Antibody Fv variants against an archaeal ferredoxin subunit

The target is the non-heme iron oxygenase ferredoxin subunit from a Euryarchaeota archaeon.

Target sequence: MGDSGVRRSVRVDAGPESDVPEGTATCATLGQRAVALFKVGGKVYCLDNRCTHLGGPLCEGDLDDHVVQCPLHGSRFDVRTGQVVGPPARTPVRSYPAGVDGGRVWVDLP

Starting Fv, numbered sequentially along each of VH and VL: VH: QVQLVQSGAEVKKPGASVKVSCKASGYTSDKDYMHWVRQAPGQGLEWMGRISLRSGNAKYAPRLQDRVTMTRDTSTSTVYMELSSLRSEDTAVYYCARVVFGDDGSSDYWGQGTTVTVSS VL: DVVMTQSPLSLPVTLGQPASISCKSSQSLSNFDGGYFLNWFQQRPGQSPRRLIYELSNRDSGVPDRFSGSGSGTDFTLKISRVEAEDVGVYYCMQTLQAPYTFGQGTRLEIK

Co-folded model of the target and the binder:
């Protein structure tokens, strides 16, 4: 595998695709990083698990289309970008590139 | 003010199903979750799952997920919990609850409870 | 699952005296911003549960200030500074860190 000496992220295995059902939020730990995985329209998205309001676990939230609602205070985020789409959160959640290959979920971590 | 009114007591035989209703009045927010919690006689509280009033999507306790279904009817402001393949261990009071885990200026609300008795 | 363990399970108290209920979780319930995923509920005889304390130490609306919650990590306490007759009932701690959300076994408070 040719790495040209510049490495911006590390691709990690986040488990079988079957662990991330369509239309759901799923909890995962990748090394020491807690993340939330989301599948919408067959595509997988990944956010930090921590809501930017008060740290609520996004993987326990309701997913409606591309919008996850934090279970604590109802902040809503676009799972594709991590951008806030509903208060009380005011700052985005970090997103990570993610996808599926060979029936397994991959996530690119910094 | 919010009131949650549940359907009446049920007596069921093992293997049957029960569907408990929970009707909200005085409440119209669709951003809340509705939870179901049950309590066997003389026992503590067990969380069964929750349903989003916005989307209708539910999350269930893993121990019950093969037997429980939660649905909502927005036209009547009613949430339903159905438990199938009943056993004597399912004898309990079943509560619906609007439980807010953080400070949004409101209190939690609980239905009055529905007694389900499963006996042969 | 996060296991919540309460003690004592039965707590007889003389009117006007303090009461203290312990709750221990099988894993840390910490919030990144210093709060906790820990609530307390009261269930009076014949009634539905009622939330008393949310996020470790915040009293719900209408809850008397003789009730207080505290703790850190995995060890939590509900205190009643002066027990009154209407405080009779069962008290439950509940974690909301992750599903399935779980309650302690309950502590039955009685006036002796």
């Amino acid at each position: 595998m040719g790495d040209s000496g510049v490495r911006r992220s590390v691709r990690v295995d986040a488990g079988p695709e079957s662990d991330v059902p369509e239309g759901t939020a799923t909890c995962a730990t990748l090394g020491q990083r807690a993340v939330a995985l989301f599948k919408v329209g067959g595509k997988v998205y990944c956010l930090d698990n921590r809501c930017t309001h008060l740290g609520g676990p996004l993987c326990e939230g309701d997913l409606d289309d591309h919008v996850v609602q934090c279970p604590l205070h109802g902040s809503r985020f676009d799972v594709r970008t991590g951008q806030v789409v509903g208060p009380p959160a005011r700052t985005p959640v970090r997103s990570y590139p993610a996808g599926v290959d060979g029936g397994r979920v991959w996530v690119d971590l910094p | 003010q919010v009131q949650l009114v549940q359907s009446g007591a049920e007596v069921k035989k093992p293997g049957a199903s029960v569907k408990v209703s929970c009707k909200a009045s005085g409440y119209t927010s669709d951003k809340d979750y509705m939870h179901w919690v049950r309590q066997a006689p003389g026992q503590g509280l067990e969380w069964m799952g929750r349903i989003s009033l916005r989307s209708g999507n539910a999350k269930y306790a893993p121990r019950l997920q093969d037997r429980v279904t939660m649905t909502r009817d927005t036209s009547t402001s009613t949430v339903y919990m159905e438990l199938s393949s009943l056993r004597s261990e399912d004898t309990a009071v079943y509560y619906c609850a609007r439980v807010v885990f953080g400070d949004d200026g409101s209190s939690d609300y609980w239905g009055q409870g529905t007694t389900v008795t499963v006996s042969s | 699952d996060v296991v919540m363990t309460q003690s004592p399970l039965s707590l007889p108290v003389t009117l006007g005296q303090p009461a203290s209920i312990s709750c221990k979780s099988s894993q840390s319930l910490s919030n990144f911003d210093g709060g906790y995923f820990l609530n307390w509920f009261q269930q009076r005889p014949g009634q539905s549960p009622r939330r008393l304390i949310y996020e470790l130490s915040n009293r719900d609306s209408g809850v008397p200030d003789r009730f207080s919650g505290s703790g850190s990590g995995t060890d939590f306490t509900l205190k009643i500074s002066r027990v009154e007759a209407e405080d009779v009932g069962v008290y439950y701690c509940m974690q909301t860190l992750q599903a399935p959300y779980t309650f302690g076994q309950g502590t039955r408070l009685e006036i002796k």

All structures and binding changes described here are computed predictions, not measurements.

1. Q: Does VH Arg50 to Leu give better predicted affinity than the starting design, the initial baseline? A: No, predicted affinity is poorer. VH Arg50, in CDR-H2, hydrogen bonds to the backbone of target Glu60. Leucine is shorter and its side chain cannot donate that bond, which may explain the loss, although the variant cannot be placed reliably on the target. The baseline stays.

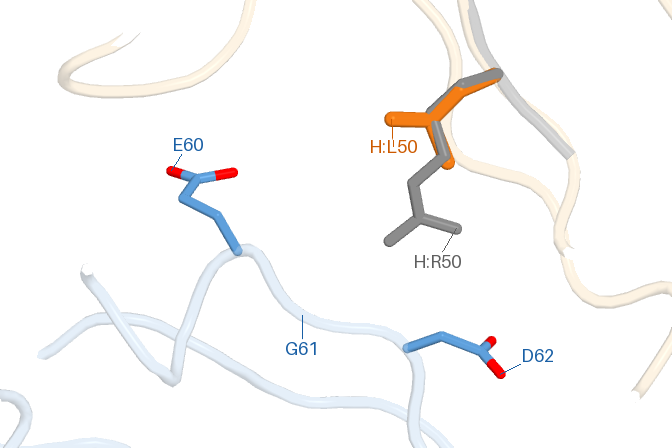
VH Arg50 to Leu, overlaid on the baseline pose, with the old side chain in gray, the new one in orange and target Glu60, Gly61 and Asp62 in blue. In every panel, a dashed line is a polar contact in that particular model; a bond that most other predictions lack is treated as absent in the text.

2. Q: True or false: VH Asn57 to Arg, together with VL Ala99 to Val, strengthens predicted binding. A: False; modelled binding gets weaker. VH Asn57 in CDR-H2 hydrogen bonds to target Asp62, and the backbone of VL Ala99 in CDR-L3 bonds to target Glu60. Both replacements are bulkier and might crowd these contacts, but the modelled complex is uncertain and neither mutation can be blamed alone. Both are dropped.

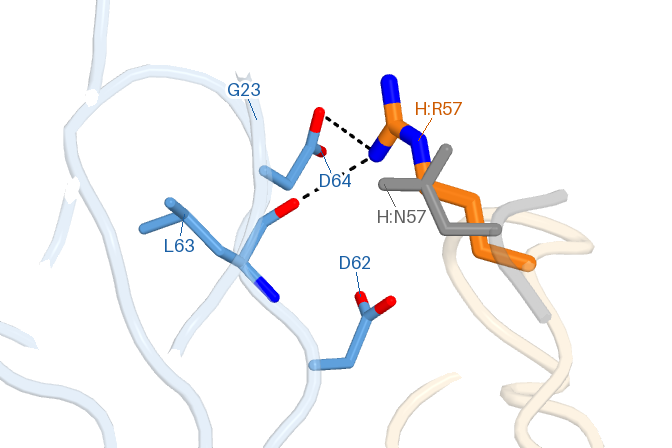
VH Asn57 to Arg, beside target Asp62, Leu63 and Asp64.

3. Q: Is the variant with VH Asn57 to Tyr and VH Gly102 to Pro predicted to be a poorer binder than the baseline? A: Yes, a far poorer one in the prediction. A large ring replaces the small amide that bonds to target Asp62. Proline stiffens CDR-H3 where glycine only brushes target Leu72 and His73. Either could spoil the fit, and there is no dependable structure to say which does. Neither is kept.

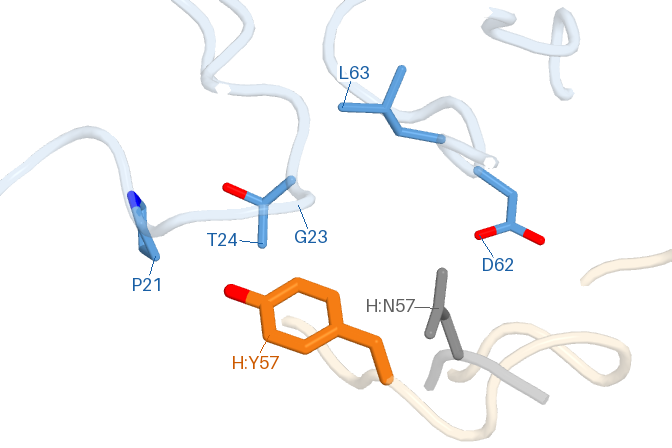
VH Asn57 to Tyr, with target Gly23, Thr24, Asp62 and Leu63.

4. Q: Tell me whether VL Gly35 to Asn leaves predicted binding better or worse than the baseline. A: Better, as modelled. The glycine, in CDR-L1, has no consistent contact with the target, whereas asparagine hydrogen bonds to the backbone of target Leu54. A short amide suits the exposed backbone of a loop, and the added bond probably accounts for the gain. This candidate becomes the baseline.

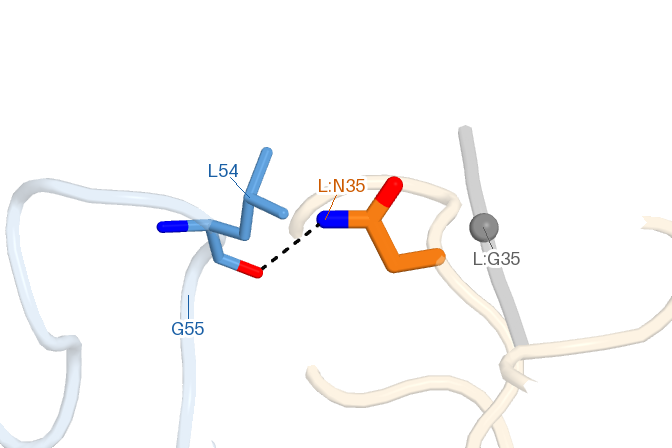
VL Gly35 to Asn, next to target Leu54 and Gly55.

5. Q: Could you check whether VH Ser55 to Ile gives the target a stronger predicted partner than the baseline? A: No, a much weaker one is expected. VH Ser55 in CDR-H2 hydrogen bonds to target Asp62 and rests against target Asp64. Isoleucine would put a branched, nonpolar group beside these carboxylates and remove the hydroxyl. That mismatch is a likely cause, though the variant's position on the target is unresolved. Serine stays.

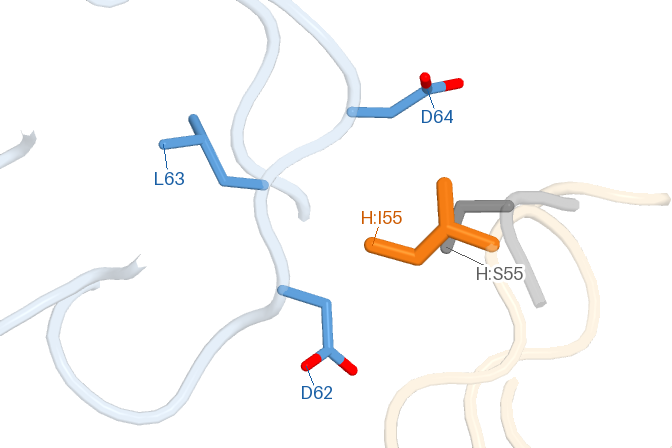
VH Ser55 to Ile, with target Asp62, Leu63 and Asp64.

6. Q: Does VL Ser30 to Tyr give better computed affinity than the baseline has? A: No, computed affinity is poorer. This CDR-L1 serine makes no lasting contact, and tyrosine only grazes target Gln32, but the binder shifts on the target. VH Tyr33 now packs against target Cys70, VH Arg54 hydrogen bonds to target Gln69, and VH Val99 meets target Leu72. Meanwhile VH Ser55 leaves target Asp64, and VH Asn57 loses its bond to the backbone of target Leu63. The lost CDR-H2 contacts may be worth more than those gained. The mutation is dropped.

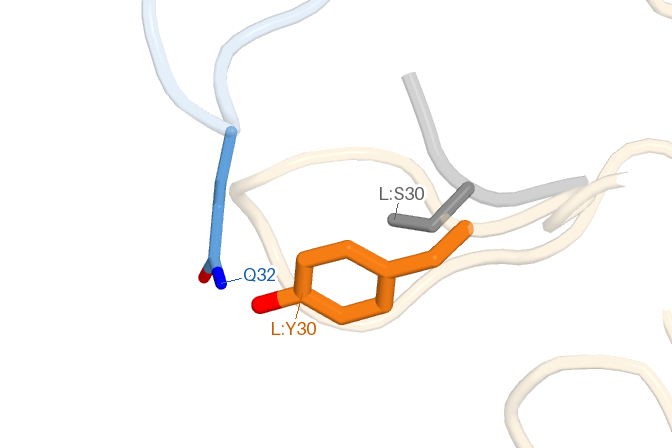
VL Ser30 to Tyr near target Gln32, with the earlier binder overlaid on the new pose.

7. Q: True or false: VH Gly105 to Tyr strengthens predicted binding. A: True, modelled binding improves. Neither residue at this CDR-H3 position holds a steady contact with the target, so the contacts do not explain the result. Replacing a flexible glycine might help set the shape of the loop, but that is conjecture. VH Tyr105 joins VL Asn35 in the baseline.

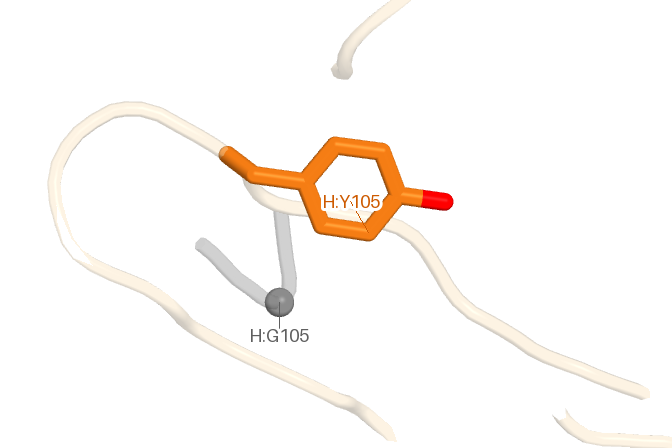
VH Gly105 to Tyr, with the earlier binder overlaid on the new pose and no target residue close enough to draw.

8. Q: Is the variant with VL Phe32 to Gln and VL Thr96 to Ile expected to be a poorer binder than the baseline? A: No, it is a better predicted binder. In CDR-L1, phenylalanine lies against target Arg50; glutamine keeps that packing and adds a hydrogen bond, as its amide oxygen is a natural acceptor for arginine. In CDR-L3, threonine has no regular contact, while isoleucine lightly touches target Pro57 and Leu72. VH Phe101 also gains packing against target Gly74. Either mutation could supply the benefit, and both enter the baseline.

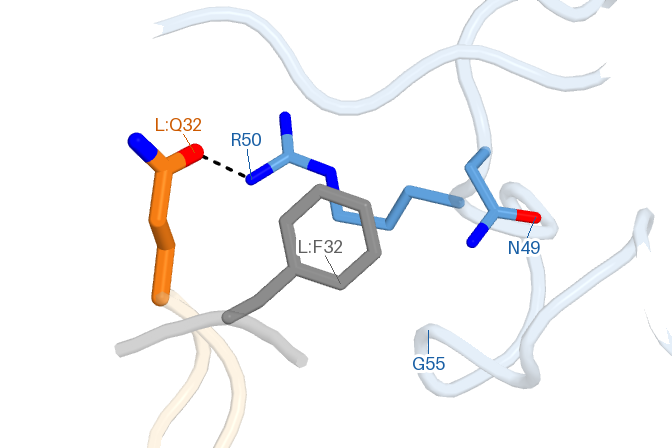
VL Phe32 to Gln, with target Asn49, Arg50 and Gly55.

9. Q: Tell me whether VH Asp104 to His leaves modelled binding better or worse than the baseline. A: Neither; predicted binding looks about equal. The CDR-H3 aspartate hydrogen bonds to target His53, while histidine merely skims target His53 and His73. This suggests that the bond contributes little, or that the light contacts make up for it. The baseline keeps aspartate.

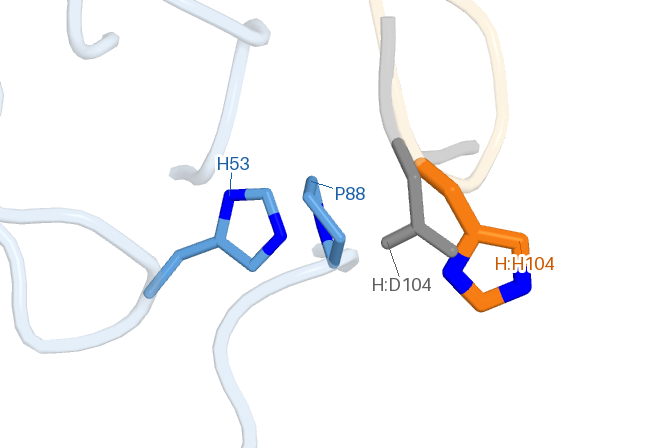
VH Asp104 to His, near target His53 and Pro88.

10. Q: Could you check whether VH Arg50 to Ala with VH Ser55 to Asn makes a stronger predicted partner than the baseline? A: No, it is computed to be far weaker. In the baseline, VH Arg50 bonds to the backbone of target Glu60 and leans on target Asp62, while VH Ser55 bonds to that same aspartate and touches target Asp64. Alanine lacks arginine's reach, and asparagine, though polar, needs more room than serine. No trustworthy pose emerges, but the pair plausibly disrupts the hold on target Asp62. Both are discarded.

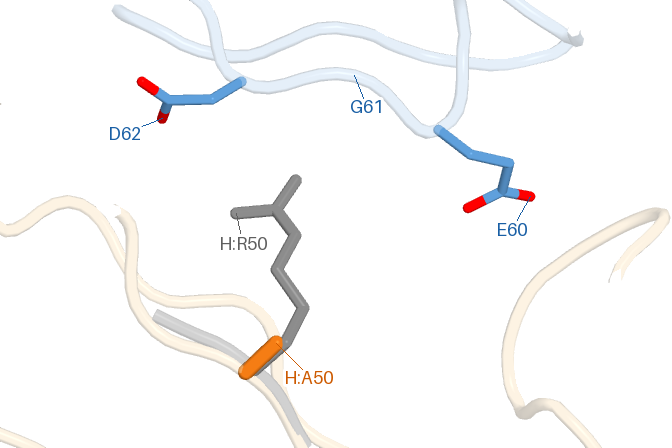
VH Arg50 to Ala, overlaid on the baseline pose beside target Glu60, Gly61 and Asp62.

11. Q: Do VL Gln32 to Glu and VL Gln98 to Lys give better predicted affinity than the baseline has? A: No, predicted affinity is about equal. At VL position 32, a salt bridge with target Arg50 replaces the hydrogen bond and packing. At VL position 98 in CDR-L3, lysine only brushes target Glu60, as glutamine does. Complementary charges bring no clear net gain, perhaps because pairing them costs favorable interactions with water. Both glutamines remain.

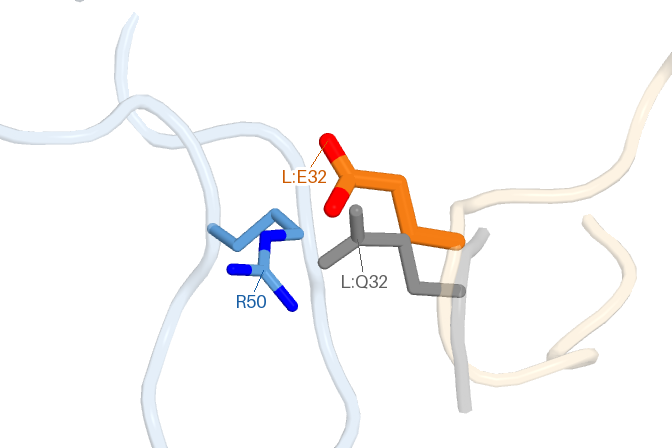
VL Gln32 to Glu, beside target Arg50.

12. Q: True or false: VL Glu55 to Phe, together with VL Gln98 to His, strengthens predicted binding. A: False; computed binding gets weaker. VL Glu55 in CDR-L2 packs against target Leu72 and hydrogen bonds to target His73. Phenylalanine lies against target Leu54, Leu72 and His73 but cannot make the bond. VL His98, like glutamine, hardly meets target Glu60. Elsewhere, VH Asn57 gains packing with target Asp62, and VL Leu97 with target Pro57. The extra packing may not repay the lost polar contact, though the effects of the two mutations cannot be separated. The baseline stands.

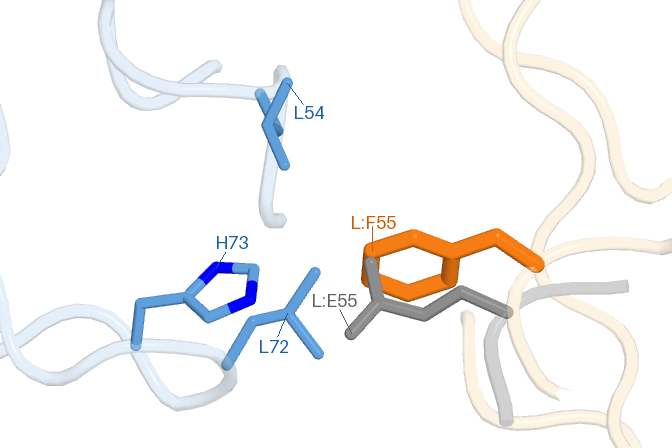
VL Glu55 to Phe, with target Leu54, Leu72 and His73.

13. Q: Is the VL Phe37 to Val variant predicted to be a poorer binder than the baseline? A: Yes, a poorer binder as modelled. The CDR-L1 ring covers target Gly55, Gly56 and Leu72, while valine reaches only the leucine. Glycines leave the backbone open to a flat aromatic face, and losing that fit probably outweighs the new packing of VL Asp33 against target Arg50. Phenylalanine is retained.

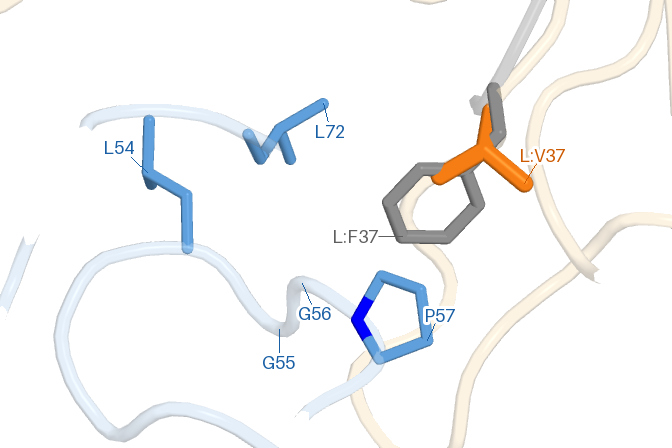
VL Phe37 to Val, with target Leu54, Gly55, Gly56, Pro57 and Leu72.

14. Q: Tell me whether VH Lys59 to Thr with VH Asp104 to Glu leaves predicted binding better or worse than the baseline. A: Worse, by the prediction. VH Lys59 in CDR-H2 forms a salt bridge with target Glu60 and bonds to the backbone of target Cys59; threonine keeps neither contact. VH Glu104 trades the bond to target His53 for glancing contacts with target His53, His73 and Pro88, and VH Arg50 stops packing against target Asp62. Since histidine at VH position 104 loses the same bond without evident cost, the missing lysine is the likelier cause, though it is not tested alone. Neither mutation is kept.

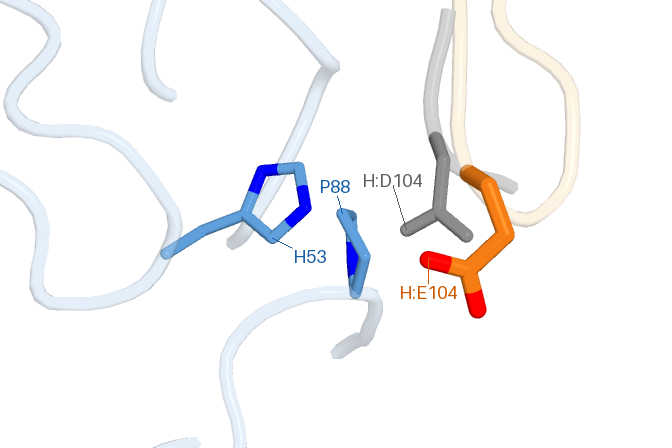
VH Asp104 to Glu, near target His53 and Pro88.

15. Q: Could you check whether VH Arg50 to Asp with VH Asn57 to Thr gives the target a stronger predicted partner than the baseline? A: No, a far weaker one is predicted. Aspartate puts a negative charge where arginine meets target Glu60 and Asp62, inviting repulsion. Threonine may be too short to reproduce asparagine's bonds to target Asp62 and the backbone of target Leu63. Both readings are inferences, since the variant has no reliable placement. The baseline is unchanged.

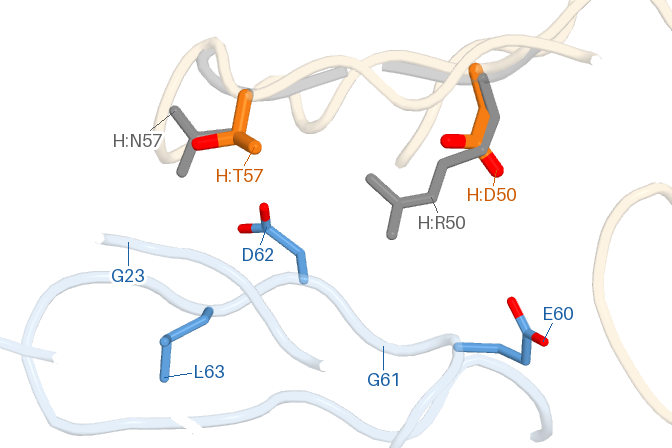
VH Arg50 to Asp and VH Asn57 to Thr, overlaid on the baseline pose with target Glu60, Gly61, Asp62 and Leu63.

The best design overall is candidate 8, which carries VH Gly105 to Tyr, VL Phe32 to Gln, VL Gly35 to Asn and VL Thr96 to Ile. It is predicted to bind far better than the starting design, and its interface is modelled with confidence.

Final sequence: VH: QVQLVQSGAEVKKPGASVKVSCKASGYTSDKDYMHWVRQAPGQGLEWMGRISLRSGNAKYAPRLQDRVTMTRDTSTSTVYMELSSLRSEDTAVYYCARVVFGDDYSSDYWGQGTTVTVSS VL: DVVMTQSPLSLPVTLGQPASISCKSSQSLSNQDGNYFLNWFQQRPGQSPRRLIYELSNRDSGVPDRFSGSGSGTDFTLKISRVEAEDVGVYYCMQILQAPYTFGQGTRLEIK

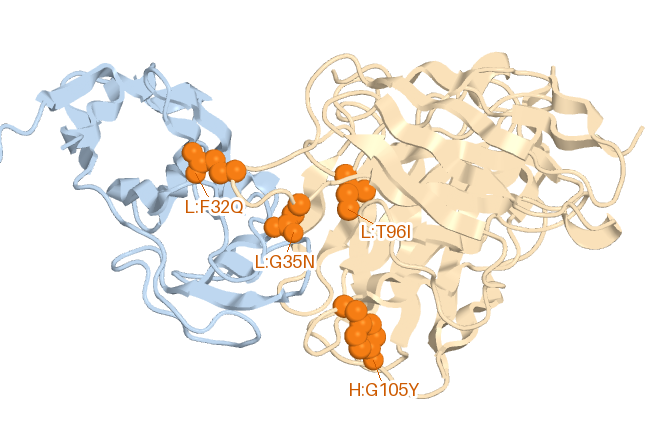
The whole final complex, with the target in pale blue, the binder in pale orange and the side chains that differ from the start as orange spheres.

Against the acidic stretch of target Glu60, Asp62 and Asp64, the predictions favor long, positive side chains at VH Arg50 and Lys59 and small hydrogen-bonding ones at VH Ser55 and Asn57. Every candidate that alters one of these has weaker predicted binding, although only VH Arg50 and Ser55 are changed alone. VH Tyr33 and Ser52 also engage target Asp62, and VH Phe101 covers target Pro71 through Gly74, but none of them is varied.

Along the target's loops, the predictions favor an amide at VL position 35 for the backbone of target Leu54 and an aromatic ring at VL position 37 over target Gly55 and Gly56. Paired mutations suggest hydrogen-bond acceptors at VL position 32, for target Arg50, and at VL position 55, for target His73. VL Ile96 is supported only alongside VL Gln32, VH Tyr105 is favored without any steady contact, and VH position 104 takes aspartate or histidine about equally well.

The predictions argue against nonpolar, bulky or acidic replacements at those polar CDR-H2 contacts, against a small residue at VL position 37, and against a tyrosine at VL position 30, which shifts the pose. Added packing or an added salt bridge does not by itself mean better predicted binding to this target.